Mutational analysis of an antibody Fv against a glutaredoxin domain-containing protein

Target, a glutaredoxin domain-containing protein (possibly a single domain of it): MPPFLKPNCENKMEFYMVYGITDCPACLRACALLMENEKEYVFVETDFSSTYRKQLKEQFKWNTFPIIVIIKEGGEEVIGGYTDLEYVIKKESIAPT

Starting Fv, with the heavy chain (HC) and light chain (LC) each numbered sequentially: VH: EVQLEQSGAELMKPGASVKISCKATGYTLDDYFTEWIKQRPGHSLEWIGEIYAGDGFAYYNEKVKGKVTFTADASSNTAYMQLSSLTSEDSAVYYCARTSPRDNYWGQGTTLTVSS VL: DIELTQSPATLSVTPGDSVSLSCRASQSVSSYLHWYQQKSHESPRLLIKYATSLESGIPSRFSGSGSGTDFTLSINSVETEDFGVYFCQQTVQPLRTFGGGTKLDIK

Folding the sequences together gives this model.
Amino acid sequence: MPPFLKPNCENKMEFYMVYGITDCPACLRACALLMENEKEYVFVETDFSSTYRKQLKEQFKWNTFPIIVIIKEGGEEVIGGYTDLEYVIKKESIAPT
Amino acid sequence: EVQLEQSGAELMKPGASVKISCKATGYTLDDYFTEWIKQRPGHSLEWIGEIYAGDGFAYYNEKVKGKVTFTADASSNTAYMQLSSLTSEDSAVYYCARTSPRDNYWGQGTTLTVSS
Amino acid sequence: DIELTQSPATLSVTPGDSVSLSCRASQSVSSYLHWYQQKSHESPRLLIKYATSLESGIPSRFSGSGSGTDFTLSINSVETEDFGVYFCQQTVQPLRTFGGGTKLDIK
């Protein structure tokens, strides 16, 4: 299988999923925080499916929006909401290794 | 040589506030998060949250929102936890700690008794 | 919150016995599961980190196994100094949680 080549760039298997709704200040803050820290993310707009929103809450065991999940080589990990994301980003910025 | 020394036992009345200290020796507090853990008699450990002393960034267990405030003082190399509006549910031993993949240090604990 | 359920709640044994303590998570914690020992009137002491890694200075009679949701702490040939309470802790999520504990008593 041929690799995808990016000139002078490291290929990382890490990005964030932000499941959210429109008109959600915490959802906007989460996306802004990720952009400010140059993190790749996908925002999933769930406004039009209450069934899907219920399934997401059950799947990730998190009852408020946004639901933030990091996708990486070992699989997916639930971060939680905006304050949990802020903490994870803070810990990463301080850890020297 | 790394040590976390906590302030002494406290006997408090309901509705009061208390501030528990955690003095670090053997390292500079500003470079690390300091954790706080609660243990009620006969109960498990409950992680309360942690503070990065370098800039005061704090993360709290949602269950203690509005009850607990973390601060730190660089000049005395000491972290603090303040509990407000005390009730009997706040009676516990409180630990400060610094835990990481490489380090695991705990204070000796501070017993708080809230009694009318 | 990730709930950790420890069993049994109390285990009475004679020194020299071998024991296994269980910790079950309400959802996968991968390998981010740690074991602590707490003796009466002492702060917790880390025994095992990342499910299987023995902490420096901990006797080799302690070992850990498991991943995902089911974890075991094993003590081969319990010594009198091992009596106390054992807690598991997960650190896979920002909010750390501990199990309810297993008390290891002398019979």
């Amino acid at each position: 299988m041929p690799p995808f080549l990016k000139p002078n760039c490291e290929n990382k298997m890490e990005f964030y999923m932000v499941y959210g709704i429109t008109d959600c200040p915490a959802c906007l803050r989460a996306c802004a925080l990720l952009m400010e820290n140059e993190k790749e993310y996908v925002f999933v707009e769930t406004d039009f499916s209450s069934t899907y929103r219920k399934q997401l809450k059950e799947q990730f065991k998190w009852n408020t929006f946004p639901i933030i999940v990091i996708i990486k080589e070992g699989g997916e990990e639930v971060i939680g909401g905006y304050t949990d994301l802020e903490y994870v980003i803070k810990k990463e910025s301080i850890a020297p290794t | 040589e790394v040590q976390l020394e906590q302030s002494g036992a406290e006997l408090m009345k309901p509705g009061a506030s208390v501030k528990i200290s955690c003095k670090a020796t053997g390292y500079t507090l500003d470079d690390y998060f300091t954790e706080w853990i609660k243990q009620r008699p006969g109960h498990s450990l409950e992680w309360i949250g942690e503070i990065y002393a370098g800039d005061g960034f704090a993360y709290y267990n949602e269950k203690v929102k509005g009850k607990v405030t973390f601060t730190a003082d660089a000049s005395s190399n000491t972290a603090y936890m303040q509990l407000s509006s005390l009730t009997s549910e706040d009676s516990a031993v409180y630990y400060c700690a610094r835990t990481s993949p490489r380090d695991n240090y705990w204070g000796q604990g501070t017993t708080l008794t809230v009694s009318s | 919150d990730i709930e950790l359920t420890q069993s049994p709640a109390t285990l009475s044994v004679t020194p020299g016995d071998s024991v296994s303590l269980s910790c079950r998570a309400s959802q996968s914690v991968s390998s981010y599961l740690h074991w602590y020992q707490q003796k009466s009137h002492e702060s917790p002491r880390l025994l095992i980190k990342y499910a299987t890694s023995l902490e420096s200075g901990i006797p080799s009679r302690f070992s850990g196994s498991g991943s995902g949701t089911d974890f075991t702490l094993s003590i081969n040939s319990v010594e009198t100094e091992d009596f106390g309470v054992y807690f598991c802790q997960q650190t896979v999520q920002p909010l750390r949680t501990f199990g309810g504990g297993t008390k290891l008593d002398i019979k």

All structures and binding effects were predicted by computation, and none was measured experimentally.

1. LC Ser53Thr changed a CDR-L2 residue that had no stable contact with the target. Predicted binding was unchanged, and the starting design remained the reference. The threonine made no stable contact either, so its extra methyl group probably had nothing to act on.

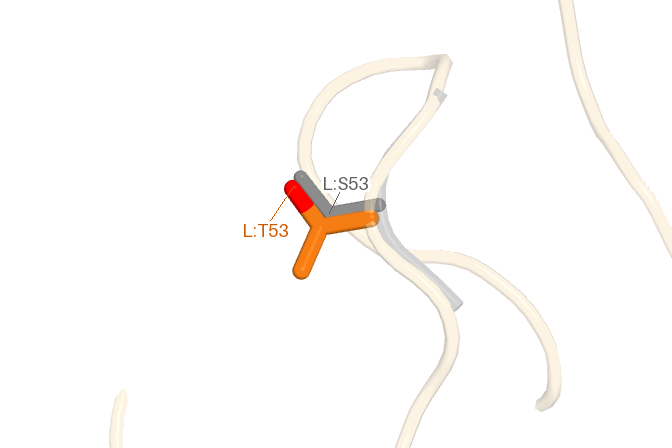
LC Ser53Thr, with no target residue near enough to draw; close-ups show old side chains in gray, new ones in orange and target residues in blue. Here and below, any dashes link polar atoms that lie close in one sampled model; some don't hold up in repeat predictions, and the text doesn't count them.

2. HC Thr99Asn/LC Gln93Arg replaced a non-contacting CDR-H3 threonine and a CDR-L3 glutamine that grazed target Val78. The candidate ranked level with the reference and was not kept. LC Arg93 packed against Val78 and hydrogen-bonded to the backbone of target Phe60, while HC Asn99 made no contact and HC Phe33 lost its packing on target Tyr87. The new contacts brought no net gain in this pairing.

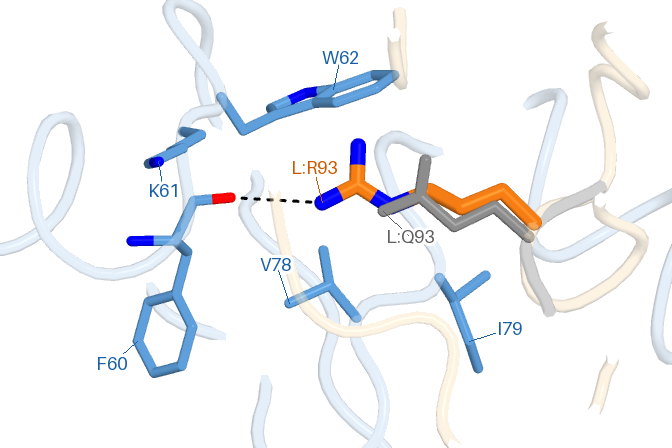
LC Gln93Arg with target Phe60, Lys61, Trp62, Val78 and Ile79.

3. HC Phe33Tyr/Tyr52Glu altered two aromatic residues facing a target helix. Phe33 (CDR-H1) had packed against target Tyr87, Lys91 and Ile94, and Tyr52 (CDR-H2) against target Lys90 and Ile94. The pair was predicted to be severely damaging, and no reliable binding mode emerged. Added polarity beside the hydrophobic Ile94 may have been costly, but the two mutations could not be assessed separately.

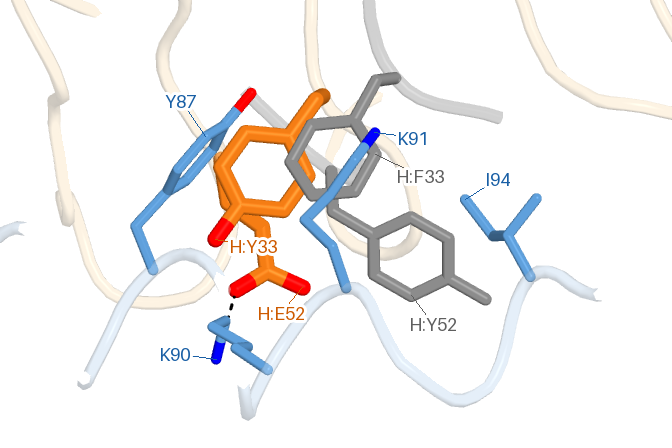
HC Phe33Tyr/Tyr52Glu with target Tyr87, Lys90, Lys91 and Ile94.

4. HC Arg102Gly/LC Gln93Arg combined a change at a non-contacting CDR-H3 arginine with replacement of the glutamine that lightly touched target Val78. Predicted binding was improved, and this candidate became the reference. LC Arg93 packed against Val78, HC Gly102 made no contact, and HC Phe33 again lost target Tyr87. The contrast with candidate 2 suggested that the accompanying CDR-H3 mutation mattered, although the contacts did not show how.

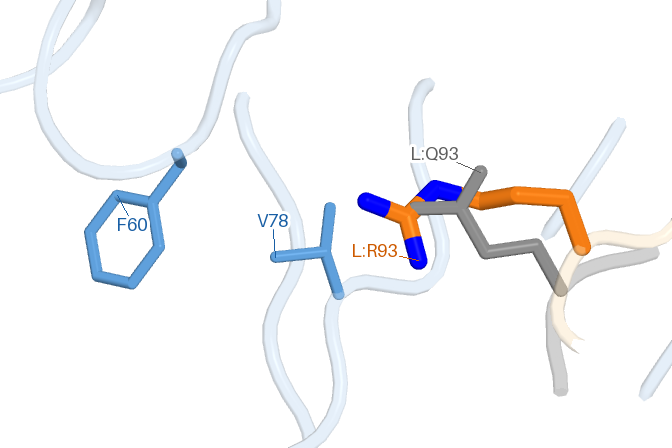
LC Gln93Arg with target Phe60 and Val78.

5. HC Phe57Ile replaced the CDR-H2 ring that lay against target Glu86, Tyr87 and Lys90. The candidate ranked far lower and could not be placed confidently on the target. Isoleucine is also hydrophobic, but its branched side chain probably could not cover this stretch of helix as a flat ring did.

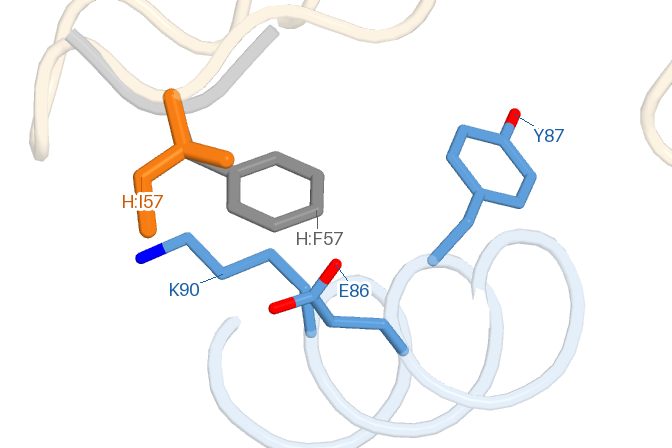
HC Phe57Ile, overlaid on the reference pose, with target Glu86, Tyr87 and Lys90.

6. HC Phe57Tyr/Tyr59Phe/LC Arg93Glu changed three contact residues. HC Phe57 had packed on target Glu86, Tyr87 and Lys90, HC Tyr59 on target Asp84 and Tyr87 with a hydrogen bond to Asp84, and LC Arg93 on target Val78. Predicted binding was greatly reduced, and the complex was left uncertain. Loss of the Tyr59 hydroxyl, a new hydroxyl at HC 57 and charge reversal at LC 93 were all possible causes.

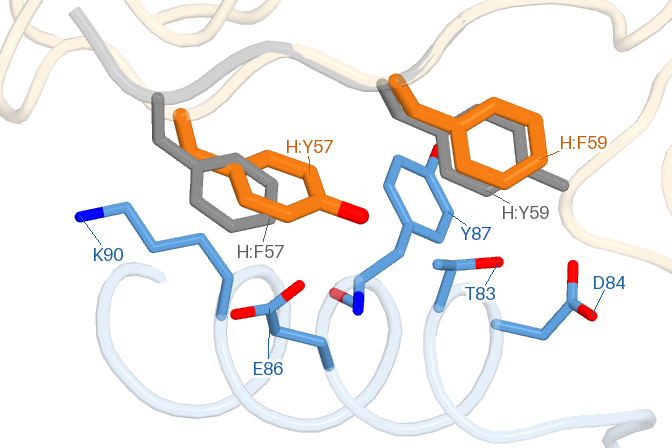
HC Phe57Tyr/Tyr59Phe, overlaid on the reference pose, with target Thr83, Asp84, Glu86, Tyr87 and Lys90.

7. HC Phe57Leu substituted another aliphatic side chain for the ring on target Glu86, Tyr87 and Lys90. The candidate was predicted to bind much worse and gave no dependable pose. Together with candidate 5, this suggested that the site required the size and shape of phenylalanine as well as its hydrophobicity.

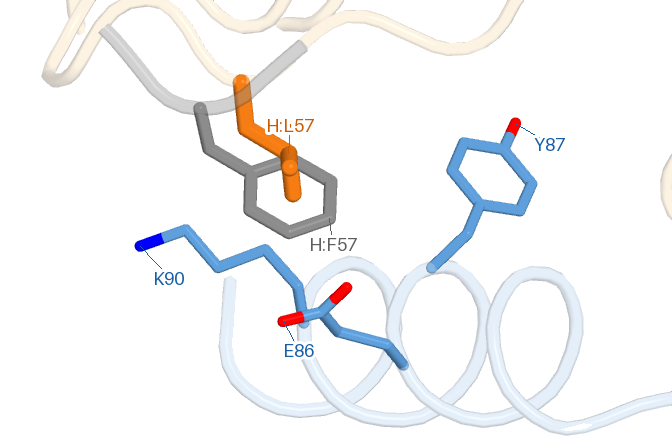
HC Phe57Leu with target Glu86, Tyr87 and Lys90.

8. LC Ser30Arg/Tyr32Lys/Thr52Ser changed two CDR-L1 residues and one in CDR-L2. Only Tyr32 had reached the target, brushing Glu77. The combination was predicted to be advantageous and became the reference. LC Arg30 and Lys32 both formed salt bridges with Glu77, although Lys32 also lay near the like-charged target Lys72. Arg30 packed on target Gly75 and Glu77 and hydrogen-bonded to the Gly74 backbone, whereas LC Ser52 made no contact. Further packing appeared between LC Val92 and Glu77, LC Pro94 and target Ile79, and HC Phe33 and target Tyr87. Charge pairing with this acidic strand probably drove the gain, though no single mutation could be credited.

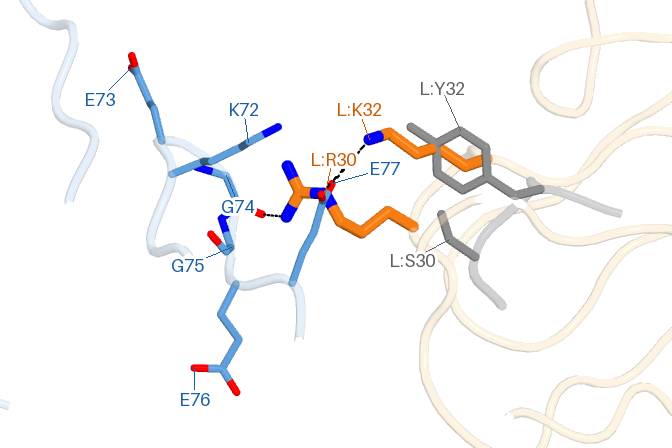
LC Ser30Arg/Tyr32Lys with the target segment from Lys72 to Glu77.

9. HC Phe33Ala/LC Pro94Leu replaced a ring that contacted target Tyr87, Lys90, Lys91 and Ile94, and a CDR-L3 proline that rested on target Ile79, Asp84 and Tyr87. The candidate ranked far below the reference, with no credible complex. Alanine may have left a gap against the helix, or leucine may have crowded the interface and altered the loop.

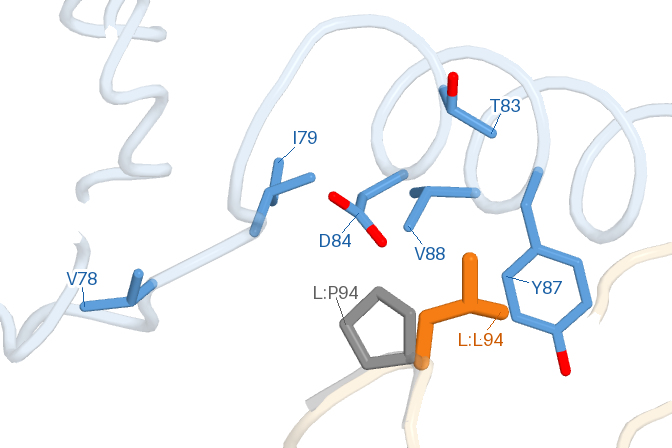
LC Pro94Leu, overlaid on the reference pose, with target Val78, Ile79, Thr83, Asp84, Tyr87 and Val88.

10. LC Arg96Trp removed a CDR-L3 positive charge near target Lys91; in the starting design, this arginine had also hydrogen-bonded to target Tyr87. The mutation was predicted to be highly damaging, and the binding mode became unreliable. Any relief of charge repulsion was apparently outweighed, perhaps because the bulky, rigid indole did not fit.

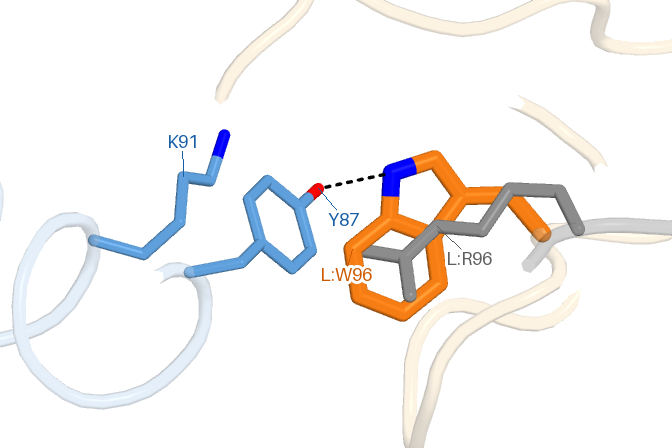
LC Arg96Trp with target Tyr87 and Lys91.

11. LC Arg93Gly removed a side chain that, in the reference, packed on target Val78 and hydrogen-bonded to the target Phe60 backbone. Predicted binding was reduced. Glycine made no stable contact, and LC Gln27 lost its packing on target Lys61. LC Arg30 lost target Gly74 and Gly75 and came near the like-charged Lys72. Arg93 therefore appeared to steady neighboring light-chain contacts as well as making its own.

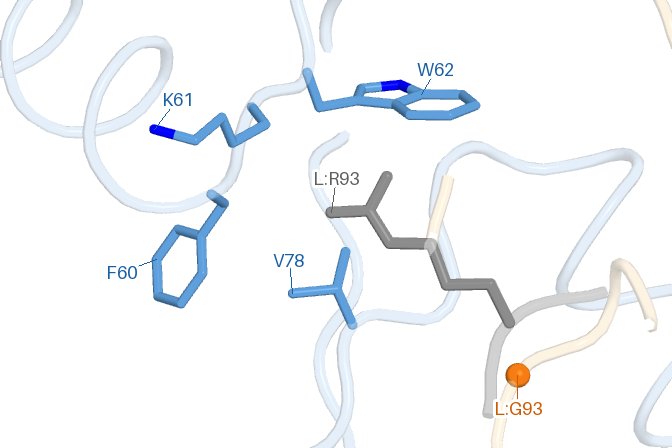
LC Arg93Gly with target Phe60, Lys61, Trp62 and Val78.

12. HC Tyr52Trp/Phe57Tyr/Tyr59Met changed three CDR-H2 rings. Tyr52 had contacted target Lys90 and Ile94, Phe57 had covered target Glu86, Tyr87 and Lys90, and Tyr59 had packed on target Thr83, Asp84 and Tyr87 while hydrogen-bonding to Asp84. The candidate ranked much lower, and its placement was uncertain. Methionine could not reproduce that hydrogen bond, and the larger side chains at HC 52 and 57 may have fitted poorly.

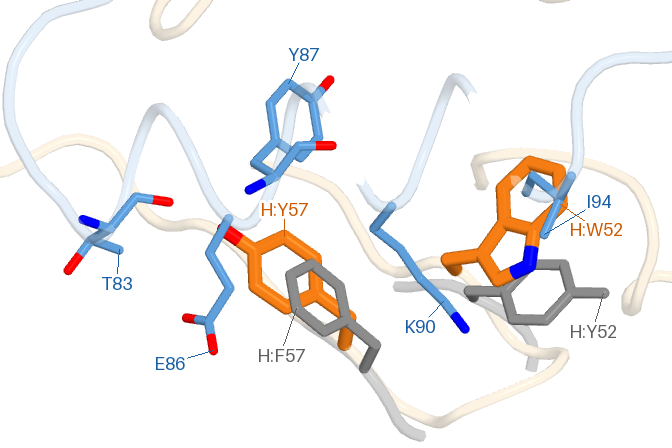
HC Tyr52Trp/Phe57Tyr, overlaid on the reference pose, with target Thr83, Glu86, Tyr87, Lys90 and Ile94.

13. HC Asp55Leu/LC Arg30Asn/Val92Thr affected both chains. HC Asp55 (CDR-H2) had formed a salt bridge with target Lys90, LC Arg30 had engaged target Gly74, Gly75 and Glu77, and LC Val92 had packed on Glu77. Much weaker binding was predicted. HC Leu55 packed on target Ile94, but LC Asn30 and Thr92 only skimmed the target. HC Phe33 lost target Tyr87 and Ile94, and HC Tyr52 lost Lys90. The new hydrophobic contact probably could not offset the lost salt bridges and looser packing.

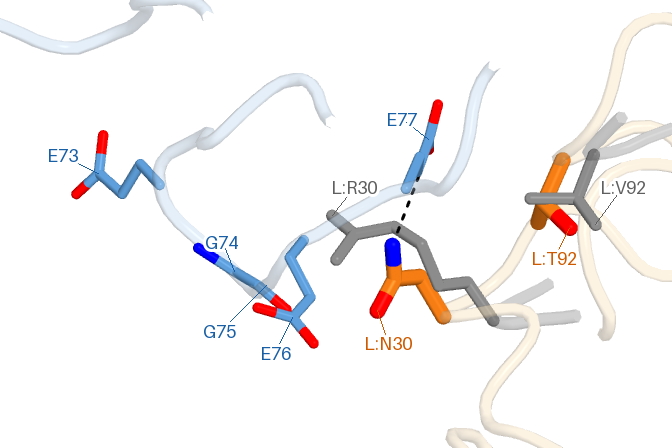
LC Arg30Asn/Val92Thr with the target segment from Glu73 to Glu77.

14. HC Tyr52Asn/Phe57Tyr altered the rings that together covered target Glu86, Tyr87, Lys90 and Ile94. Predicted binding fell sharply, and no well-defined pose was obtained. The small, polar asparagine may have left Ile94 poorly covered. Phe57Tyr had also appeared in candidates 6 and 12, but never alone, so its own effect remained unresolved.

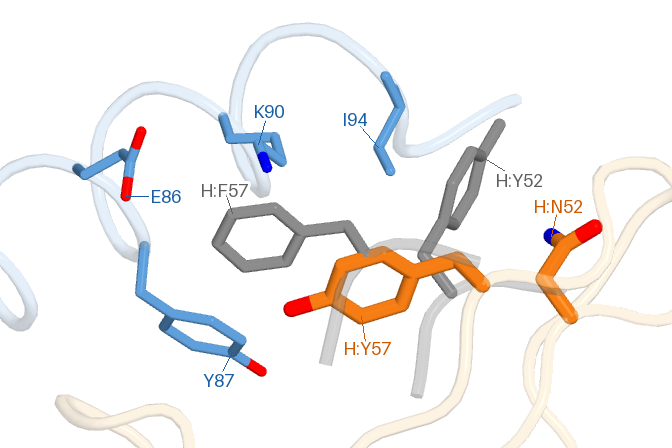
HC Tyr52Asn/Phe57Tyr with target Glu86, Tyr87, Lys90 and Ile94.

15. LC Arg30Gly/Arg93Gln replaced the arginine that engaged target Gly74, Gly75 and Glu77 and the one that engaged target Phe60 and Val78. The candidate was predicted to bind worse. LC Gly30 had no stable contact, and LC Gln93 only grazed Val78. LC Arg96 regained its hydrogen bond to target Tyr87, but HC Phe33 lost Tyr87 and LC Pro94 lost target Ile79. The shorter, neutral residues presumably lacked the reach and charge that suited this surface.

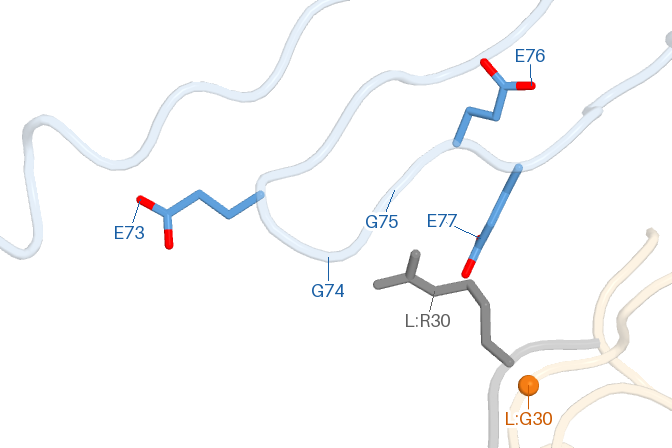
LC Arg30Gly with the target segment from Glu73 to Glu77.

16. HC Asp30Thr changed a CDR-H1 residue with no stable target contact. The candidate ranked higher and became the reference. The threonine made no stable contact either, and HC Phe33 lost its packing on target Tyr87, so the contacts did not explain the improvement.

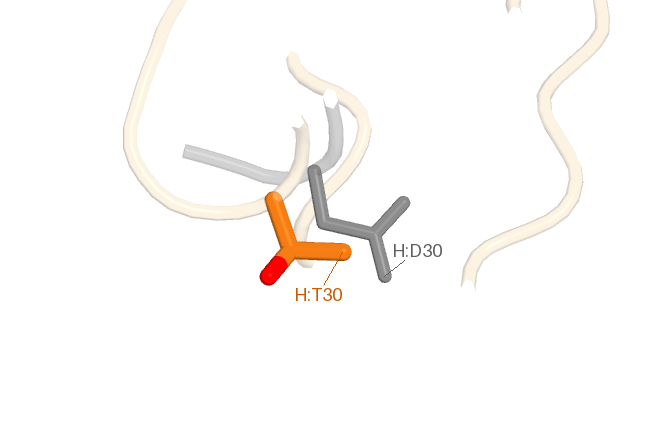
HC Asp30Thr, with no target residue near enough to draw.

17. HC Asn104Ser/LC Arg30Tyr/Arg96Lys changed a non-contacting CDR-H3 residue, the arginine engaging target Gly74, Gly75 and Glu77, and the arginine near target Lys91. The combination was predicted to be strongly damaging. LC Tyr30 packed on Glu77 and hydrogen-bonded to the target Glu76 backbone, LC Lys96 hydrogen-bonded to target Tyr87, and HC Ser104 made no contact. However, the salt bridge at LC 30 disappeared, as did HC Tyr59 packing on target Asp84, LC Val92 packing on Glu77 and the LC Arg93 bond to target Phe60. These losses probably outweighed the new hydrogen bonds.

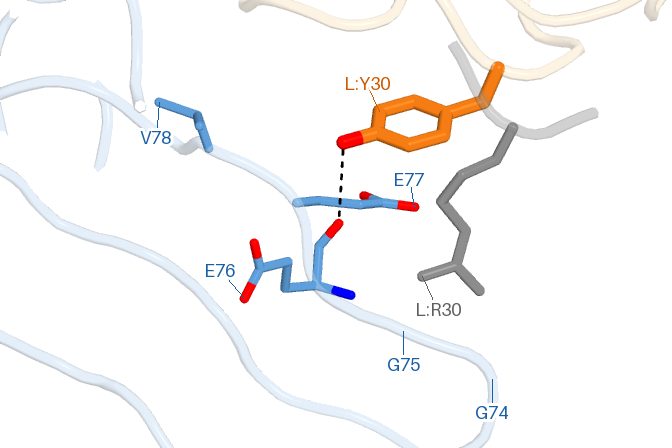
LC Arg30Tyr with the target segment from Gly74 to Val78.

Candidate 16 was the best design overall, carrying HC Asp30Thr/Arg102Gly and LC Ser30Arg/Tyr32Lys/Thr52Ser/Gln93Arg. It ranked far above the starting design, and its interface was predicted with confidence.

Final sequence: VH: EVQLEQSGAELMKPGASVKISCKATGYTLTDYFTEWIKQRPGHSLEWIGEIYAGDGFAYYNEKVKGKVTFTADASSNTAYMQLSSLTSEDSAVYYCARTSPGDNYWGQGTTLTVSS VL: DIELTQSPATLSVTPGDSVSLSCRASQSVRSKLHWYQQKSHESPRLLIKYASSLESGIPSRFSGSGSGTDFTLSINSVETEDFGVYFCQQTVRPLRTFGGGTKLDIK

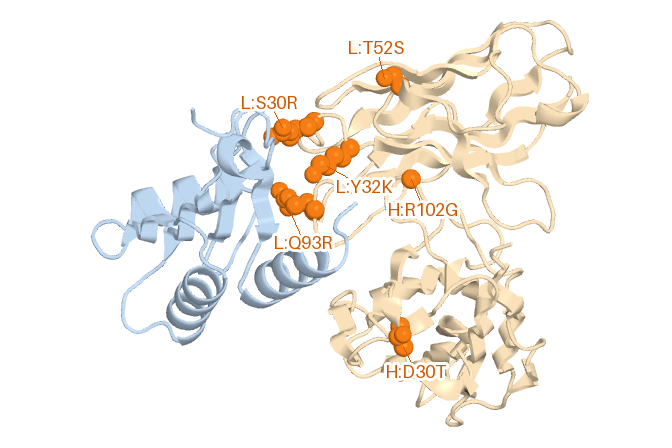
The final complex, with the target in pale blue, the Fv in pale orange and side chains that differ from the start as orange spheres.

Against the target helix spanning Thr83 to Ile94, the predictions favored keeping the aromatic HC Phe33, Tyr52, Phe57 and Tyr59, with LC Pro94 alongside. Only Phe57 was examined alone, and neither aliphatic replacement was tolerated. The favored designs also retained the HC Tyr59 hydroxyl for target Asp84, HC Asp55 for target Lys90, and HC Glu50, which was never varied, for target Tyr87 and Lys91.

On the neighboring strand and loop, the predictions favored long, basic side chains: LC Arg30 and Lys32 at target Glu77, with LC Val92 packing beside them, and LC Arg93 at target Val78 and the Phe60 backbone. HC Thr30 was also preferred, for no evident structural reason. The changes to avoid, by these predictions, were tryptophan at LC 96, isoleucine or leucine at HC 57, glycine at LC 93, and combinations that disturbed the aromatic cluster or gave up salt bridges.